# Mutating a minibinder against a zinc/iron-chelating domain-containing protein

The target is a zinc/iron-chelating domain-containing protein from Verrucomicrobiota.

Target sequence: MKSAEDLCLACGLCCDGTLFGHVRLVAGDDAKKLKSLGLPVVAPRTGPTFKRFPQPCAALCADGTCRVYADRPAQCRRFECGVFKAAREGEIPFSTALRTVKQARRLADSVRRLLRALGDTDDHLGLDARFARVHRRLESGAADAAAANAYADLSQAMHRLTLLTHDKFHTRAEAR

Starting binder: MKEKLIAKLIKAGKIFRLYRKWREERFYYYNFGDESDFEDLKDTKIGEELYKLMEEIYKELEEN

Here is the predicted structure of the unmutated complex.
């Protein structure tokens, strides 16, 4: 039986640094326990007052399961992306939802490949942070022709990923 | 052949970074905060500039 939950096992985009750069903790979350379970919880020095840990999540397993499922923080327990909601409610077939997930994953994988080709090896950071590091280098003028062409490809892949995730995964105000 | 487009994409990189950061903050406010403190991306000055620039880039990519 195919279900919306099976879709999330095949997806991982809300945990792998594609949709979010961090998991933000709220008052009811047990930061001490999450840290003891291997999640690098920190309190940012500037900006937000909440604790957080980065994505790709250290608890995301290769098979798409969460190693700390029983102890998931509120963000992880509450987030339901647009593709998940549409499949659960029968608005789109499971096959359509899965195709959309695979499309987004292919774009994210292309982004990761292009980031590495441009010299970024910080694969423990989310895509936005990695893109920012690469973009700052190109702004400084340290690019040869091969790097410039790879950056154009990266920009296009990021743009396509951004539009797809905005359109299909991020829930607009339609629900509230 | 695409040196002009590449230069435009490098300049636009700041807008992409701001948009994606703003989208993450928007997600947080809609799911865990007071929605009255946050504007729709399309209704902000930054959002309008980003959409315009993204449309220009898109059109140039389509033209090769």
């Amino acid at each position: 039986m195919k279900s919306a939950e099976d879709l999330c096992l095949a997806c991982g985009l809300c945990c792998d640094g594609t949709l979010f750069g961090h998991v933000r903790l709220v008052a009811g979350d047990d930061a001490k326990k999450l840290k003891s379970l291997g999640l690098p919880v920190v309190a940012p020095r500037t900006g937000p007052t909440f604790k957080r840990f980065p994505q790709p999540c250290a608890a995301l397993c290769a098979d798409g399961t969460c190693r700390v499922y029983a102890d998931r923080p509120a963000q992880c327990r509450r987030f339901e992306c647009g593709v998940f909601k549409a499949a659960r409610e029968g608005e789109i077939p499971f096959s359509t939802a899965l195709r959309t997930v695979k499309q987004a994953r292919r774009l994210a994988d292309s982004v990761r490949r292009l980031l590495r080709a441009l010299g970024d090896t910080d694969d423990h950071l989310g895509l936005d942070a990695r893109f920012a590091r690469v973009h700052r280098r190109l702004e400084s003028g340290a690019a040869d022709a091969a790097a410039a062409n790879a950056y154009a490809d990266l920009s296009q892949a990021m743009h396509r990923l951004t539009l797809l995730t905005h359109d299909k995964f991020h829930t607009r105000a339609e629900a509230r | 052949m695409k040196e002009k487009l590449i230069a435009k994409l490098i300049k636009a990189g700041k807008i992409f970074r701001l948009y994606r950061k703003w989208r993450e903050e928007r997600f947080y406010y809609y799911n865990f905060g007071d929605e009255s403190d946050f504007e729709d991306l399309k209704d902000t000055k930054i959002g309008e500039e980003l959409y315009k620039l993204m449309e220009e880039i898109y059109k140039e990519l389509e033209e090769n």

All structures and effects described here are computed predictions, plausible but untested by experiment.

## Design 1: G13N

Where G13N is made, the binder's predicted affinity slips below the baseline, the best design so far, which here is the starting sequence. Gly13, in the binder's first helix, only grazes the target. Asn13 rests against target Phe131 and hydrogen bonds to Tyr151 and Ser155, but binder Ile10 and Arg17 lose their hydrogen bonds to target His135. The extra bulk may disturb how the helix sits.

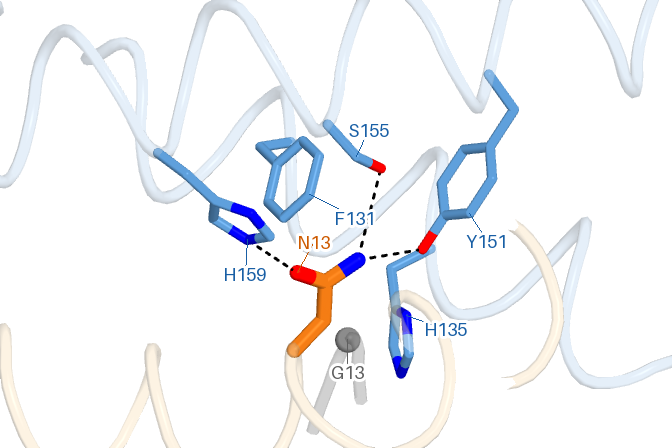
G13N near target Phe131, His135, Tyr151 and Ser155, with the old side chain gray, the new one orange and target residues blue. Only one of the repeated predictions is pictured each time, with dashes for its possible hydrogen bonds; the text counts only contacts that most of the models share.

## Design 2: D43F

The predicted verdict on D43F is improved binding. Asp43, in the binder's second helix, has no lasting contact with the target, whereas Phe43 lies against target His166. An aromatic ring offers histidine a broad surface, which probably explains the gain. This design becomes the baseline.

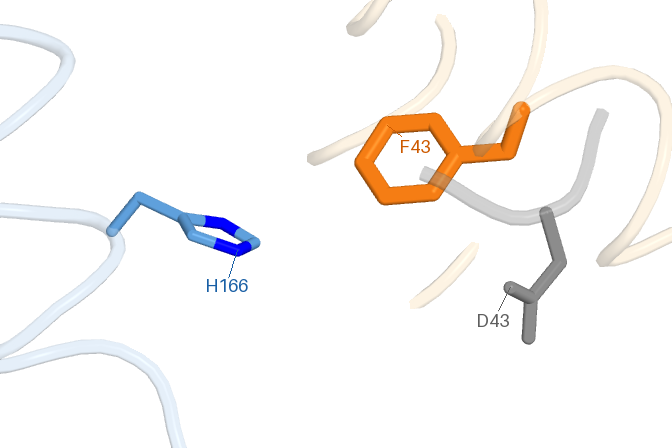
D43F beside target His166, with the old binder laid onto the new pose.

## Design 3: I6V/E24R

With I6V/E24R, the binder is predicted to bind about as strongly as the baseline. Val6 keeps the isoleucine's contact with target Ala148. Arg24 turns a like-charge encounter with target Asp128 into a salt bridge, but gives up a hydrogen bond to the backbone of Gly21. These changes may cancel, and neither mutation is kept.

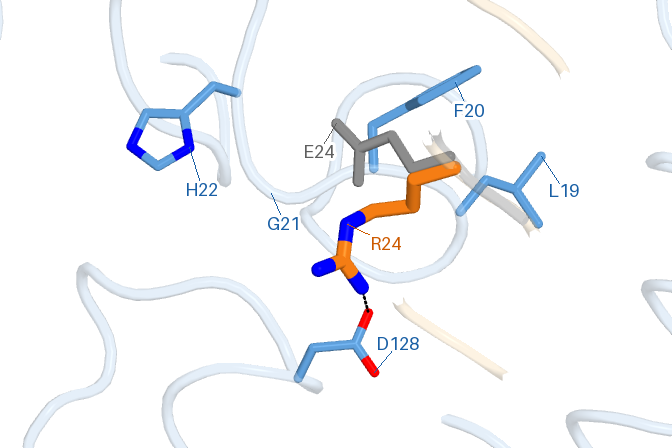
E24R near target Phe20, Gly21 and Asp128.

## Design 4: I10A/F32M

Where I10A/F32M is made, modelled affinity falls sharply. Ala10 retains the backbone hydrogen bond to target His135 but no longer reaches Leu138 or Glu139. Met32 touches target Val26, Ala74 and Gln75, as the phenylalanine does, but misses Arg78. Both mutations shrink a hydrophobic contact surface, and either could account for the loss.

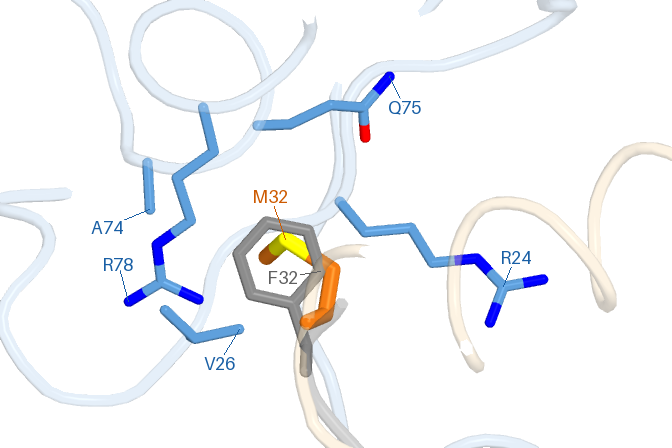
F32M among target Val26, Ala74, Gln75 and Arg78.

## Design 5: R17F/D40E

The computed verdict on R17F/D40E is stronger binding. Phe17 covers target Phe131, Ala132 and His135, as the arginine does. It sacrifices a hydrogen bond to His135 but removes a positive charge close to target Arg136, and a neutral ring plausibly suits this partly aromatic patch. Binder position 40 makes no stable contact with either acid, so R17F is the likelier cause, though it is not tested alone. Both mutations enter the baseline.

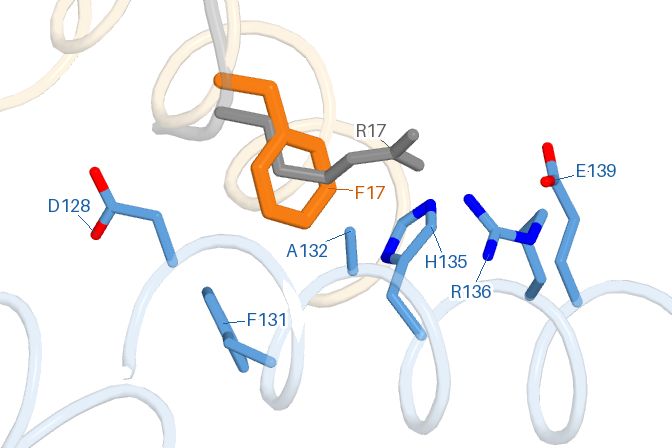
R17F beside target Phe131, Ala132, His135 and Arg136.

## Design 6: G13N

Evaluated on the new baseline, G13N is predicted to bind more weakly. Asn13 adds hydrogen bonds to target Tyr151, Ser155 and His159. Meanwhile, Leu50, Met54 and Leu61 in the binder's second helix lose their respective contacts with target His159, Ser155 and Ala152. A local gain seems to cost packing elsewhere.

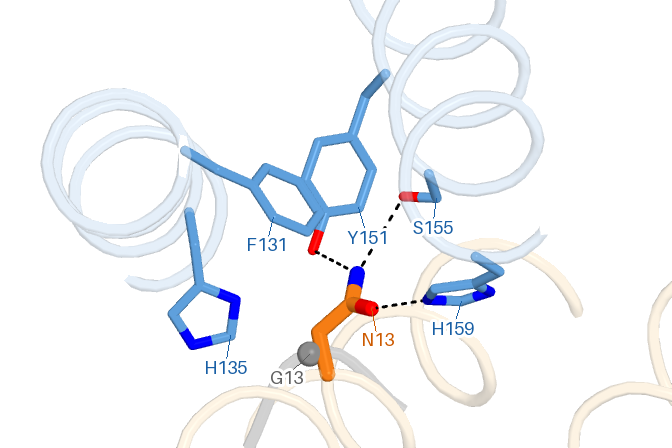
G13N near target Tyr151, Ser155 and His159.

## Design 7: R23K/E24L

Where R23K/E24L is made, expected affinity drops steeply. Binder Arg23 hydrogen bonds to target Thr165 and the backbone of Thr162, while Lys23 merely rests against His166 and His170. Lysine preserves the charge but lacks arginine's broad hydrogen-bonding group. Leu24, like the glutamate, hardly meets the target. Binder Phe43 also loses its contact with His166, so the cause may extend beyond the mutated sites.

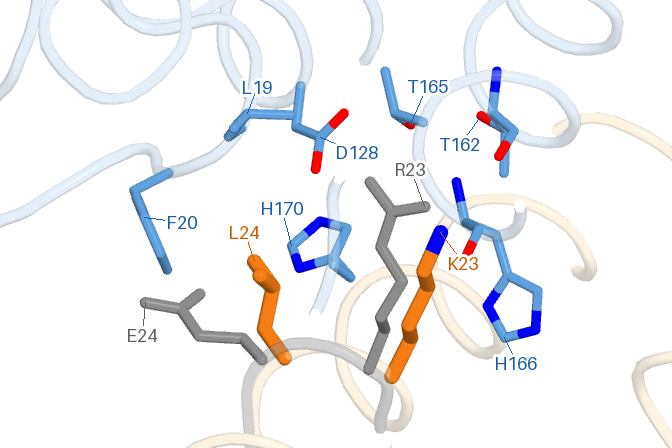
R23K/E24L near target Phe20, Thr162, Thr165, His166 and His170.

## Design 8: K14I/F43Y

The predicted verdict on K14I/F43Y is greatly reduced binding. Ile14 cannot form the lysine's salt bridge with target Glu139, and Tyr43 does not hold the phenylalanine's contact with target His166. Neither new residue engages the target consistently. Design 2 suggests that losing the Phe43 contact matters, but the two effects cannot be separated here.

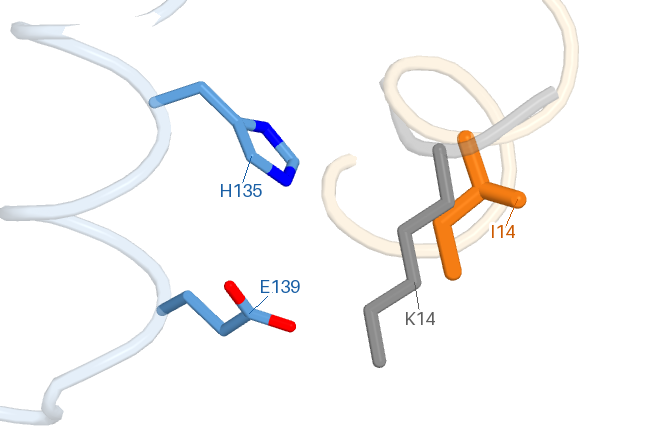
K14I near target His135 and Glu139.

## Design 9: F16I/F17Y

With F16I/F17Y, the binder is expected to bind about as well as the baseline, which stays in place. Ile16 keeps target Phe131 and Met158 and trades Thr162 for His159. Tyr17 leaves target Phe131 and His135 and touches Asp128 and Ala132. Binder Lys14 also loses its salt bridge to Glu139, suggesting that this bridge is not essential.

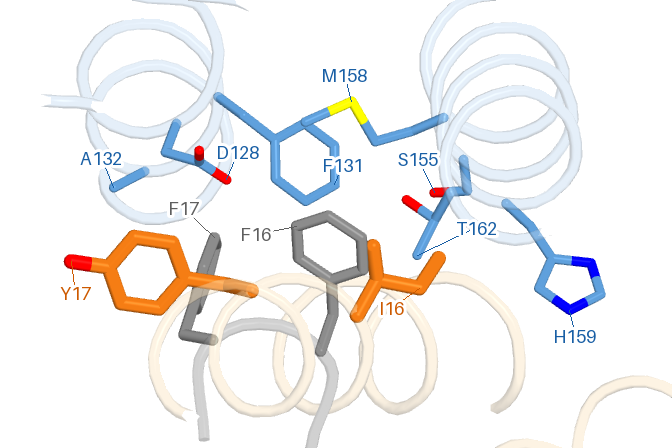
F16I/F17Y among target Asp128, Phe131, Ala132, Met158, His159 and Thr162.

## Design 10: L9I

Where L9I is made, predicted affinity plunges. Both side chains meet target Tyr151 and Ala152, so the local contacts do not explain the result. Isoleucine branches closer to the backbone and may fit less comfortably in this helix. Binder Leu50, Met54 and Leu61 lose contacts as in design 6, hinting at a shift of the second helix.

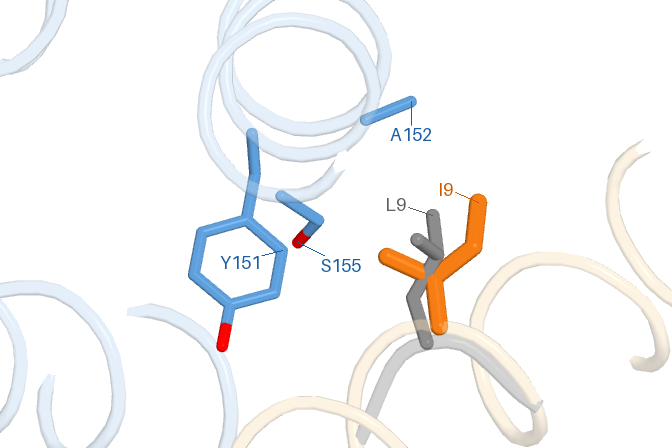
L9I beside target Tyr151, Ala152 and Ser155.

## Design 11: R20V/Y28W

The modelled verdict on R20V/Y28W is reduced binding. Binder Arg20 forms a salt bridge with target Asp128 and hydrogen bonds to Thr162 and the backbone of Thr18. Val20 keeps only a nonpolar contact with Asp128. Trp28 stays against target Arg24 and reaches Val26, but drops the tyrosine's hydrogen bond to Gln75. Either mutation could be responsible.

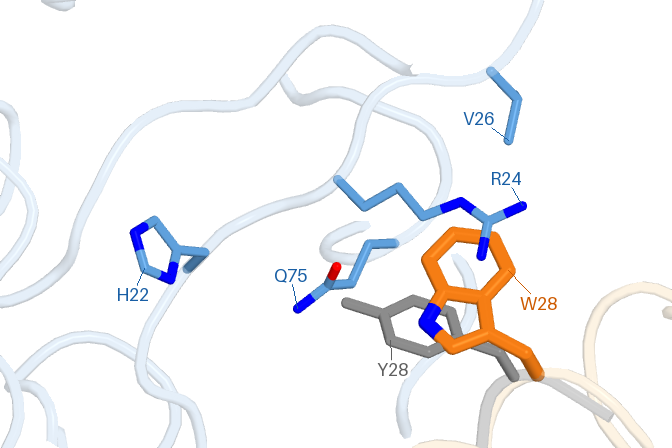
Y28W near target Arg24, Val26 and Gln75.

## Design 12: R20I/G47L

Evaluated together, R20I/G47L are predicted to bind more strongly than the baseline. Ile20 gives up the same polar interactions as Val20 and still touches target Asp128. In the binder's second helix, Leu47 reaches target Leu163 and His166, where glycine offers no side chain. The added hydrophobic contact and leucine's preference for helices may both help, although neither mutation is isolated.

Binder Arg23 also loses its hydrogen bonds to target Thr162 and Thr165, so their loss alone is unlikely to explain design 7. Both mutations are carried forward.

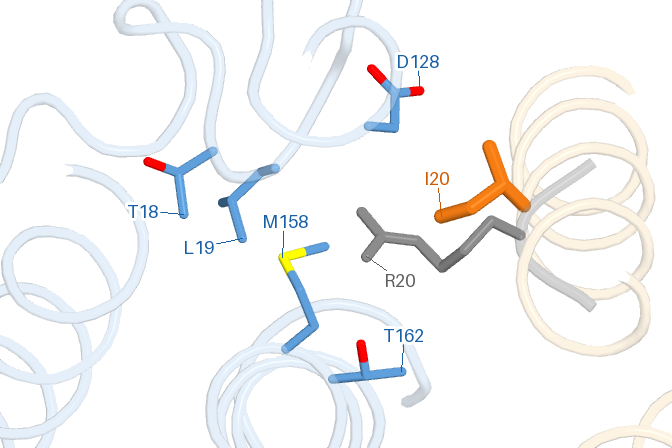
R20I near target Thr18, Asp128 and Thr162.

## Design 13: Y19F/M54L

Where Y19F/M54L is made, computed affinity declines. Phe19 still lies against target Thr162 and His166, but lacks the hydroxyl that hydrogen bonds to His166. Leu54 retains target His159 but loses the methionine's contact with Ser155. Each conservative swap removes an interaction, and both may contribute.

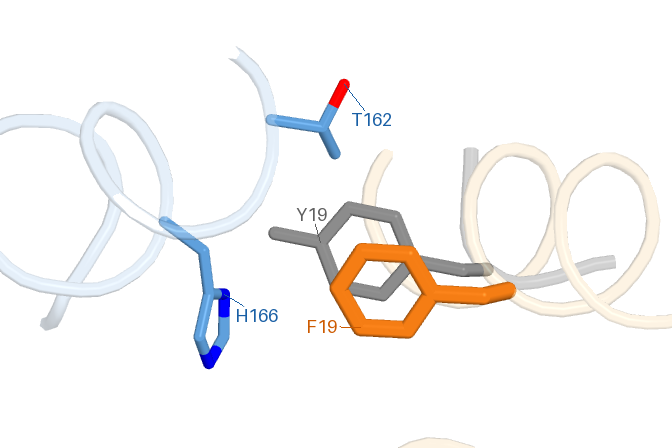
Y19F beside target Thr162 and His166.

## Design 14: G13N/Y28W

The predicted verdict on G13N/Y28W is weaker binding. Asn13 again hydrogen bonds to target Tyr151 and Ser155, while binder Ile10 loses its backbone bond to His135. Trp28 touches target Arg24 and Val26, just as the tyrosine now does. Given its earlier results, G13N could explain the decline by itself.

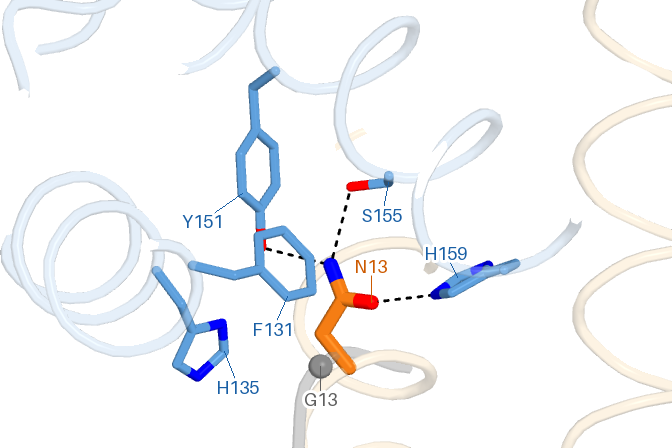
G13N near target Phe131, His135, Tyr151 and Ser155.

## Design 15: G13N

Evaluated alone on this baseline, G13N is expected to bind less strongly. Asn13 bonds to target Tyr151, Ser155 and His159, but binder Ile6 and Ile10 lose contact with Leu138, and the Ile10 backbone bond to His135 disappears. Glycine probably allows a close approach that asparagine obstructs.

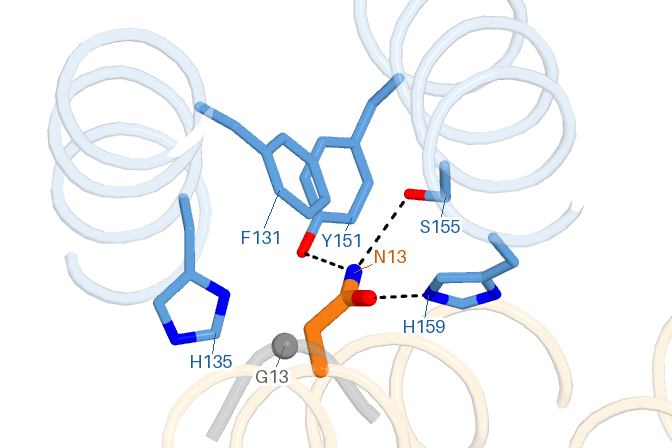
G13N among target Phe131, His135, Tyr151, Ser155 and His159.

## Design 16: I10F/Y19F

Where I10F/Y19F is made, predicted affinity slips. Phe10 keeps target Leu138 and Glu139 and spreads onto His135 and Tyr151, but its backbone no longer bonds to His135. Phe19 again lacks the hydrogen bond to target His166. The broader contact at position 10 apparently does not repay these losses.

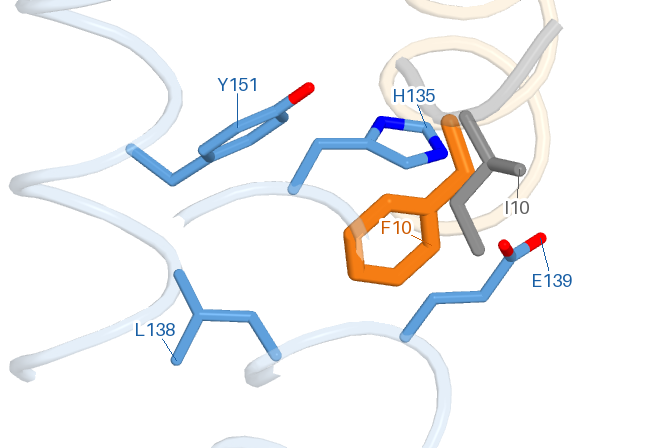
I10F among target His135, Leu138, Glu139 and Tyr151.

## Design 17: Y19F/Y28W

The computed verdict on Y19F/Y28W is reduced binding. Phe19 forfeits the bond to target His166, while Trp28 adds Gln75 to the existing contacts with target Arg24 and Val26. Binder Glu24 and Glu25 both lose their salt bridges to Arg24. Every design containing either mutation is predicted to be weaker, but neither appears alone.

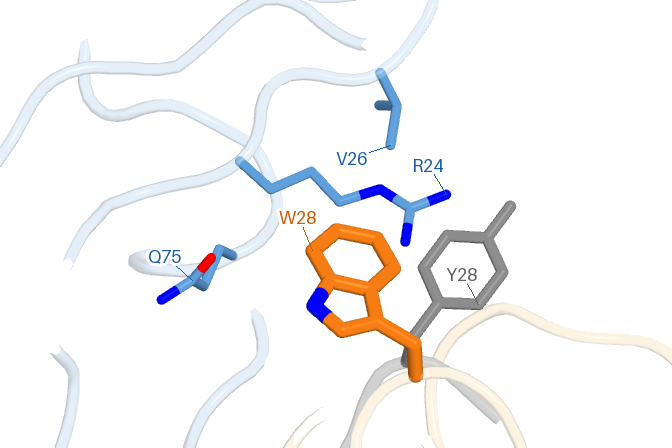
Y28W beside target Arg24, Val26 and Gln75.

## Design 18: I6L/I10F

With I6L/I10F, the binder is predicted to bind about as strongly as the baseline, so neither mutation is kept. Leu6 retains target Ala148 but loses Leu138. Phe10 makes the same exchange as in design 16, suggesting that the ring is tolerated and that Y19F is the likelier liability there.

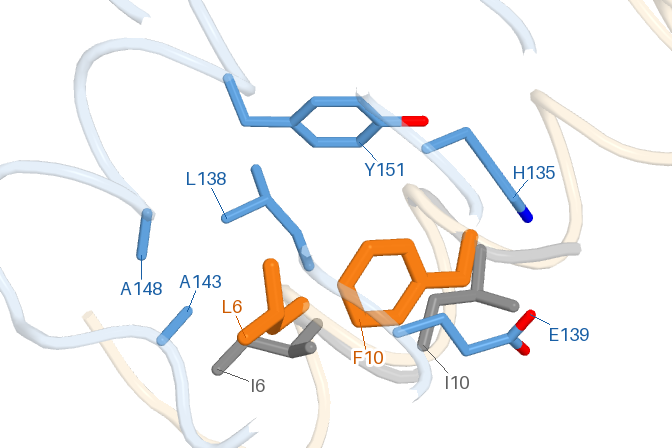
I6L/I10F near target His135, Leu138, Glu139, Ala148 and Tyr151.

## The resulting binder

Design 12 is the best overall. It carries R17F/R20I/D40E/D43F/G47L and is predicted to bind far more strongly than the starting sequence, with a confidently modelled interface.

Final sequence: MKEKLIAKLIKAGKIFFLYIKWREERFYYYNFGDESDFEELKFTKILEELYKLMEEIYKELEEN

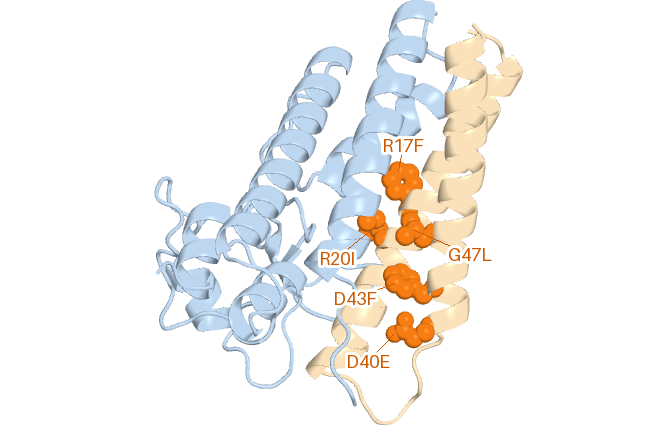
The whole final complex, with the target pale blue, the binder pale orange and side chains that differ from the start as orange spheres.

## What this target wants from a binder

The predictions favor hydrophobic side chains against the target's helices. On the binder's first helix, that means leucine at 9 against Tyr151 and Ala152, a bulky residue at 10 against Leu138, and nonpolar or aromatic residues at 16 and 17 around Phe131. Glycine at 13 appears to leave room for this fit. On the second helix, Phe43 against His166 has the clearest support, with Leu47 and Met54 extending the contact toward Leu163 and His159.

Polar groups seem useful at selected sites: binder Tyr19 bonds to target His166, Arg23 bonds to His170, and Glu24 and Glu25 pair with target Arg24. Nearby, binder Tyr28 and Phe32 supply aromatic surface against target Val26.

The predictions argue most directly against isoleucine at 9 and asparagine at 13. From paired mutations, they also caution against shrinking positions 10 and 32, removing the hydroxyl at 19 or adding one at 43, and placing tryptophan at 28. They give no clear reward for added hydrogen bonds or salt bridges when the surrounding contacts suffer.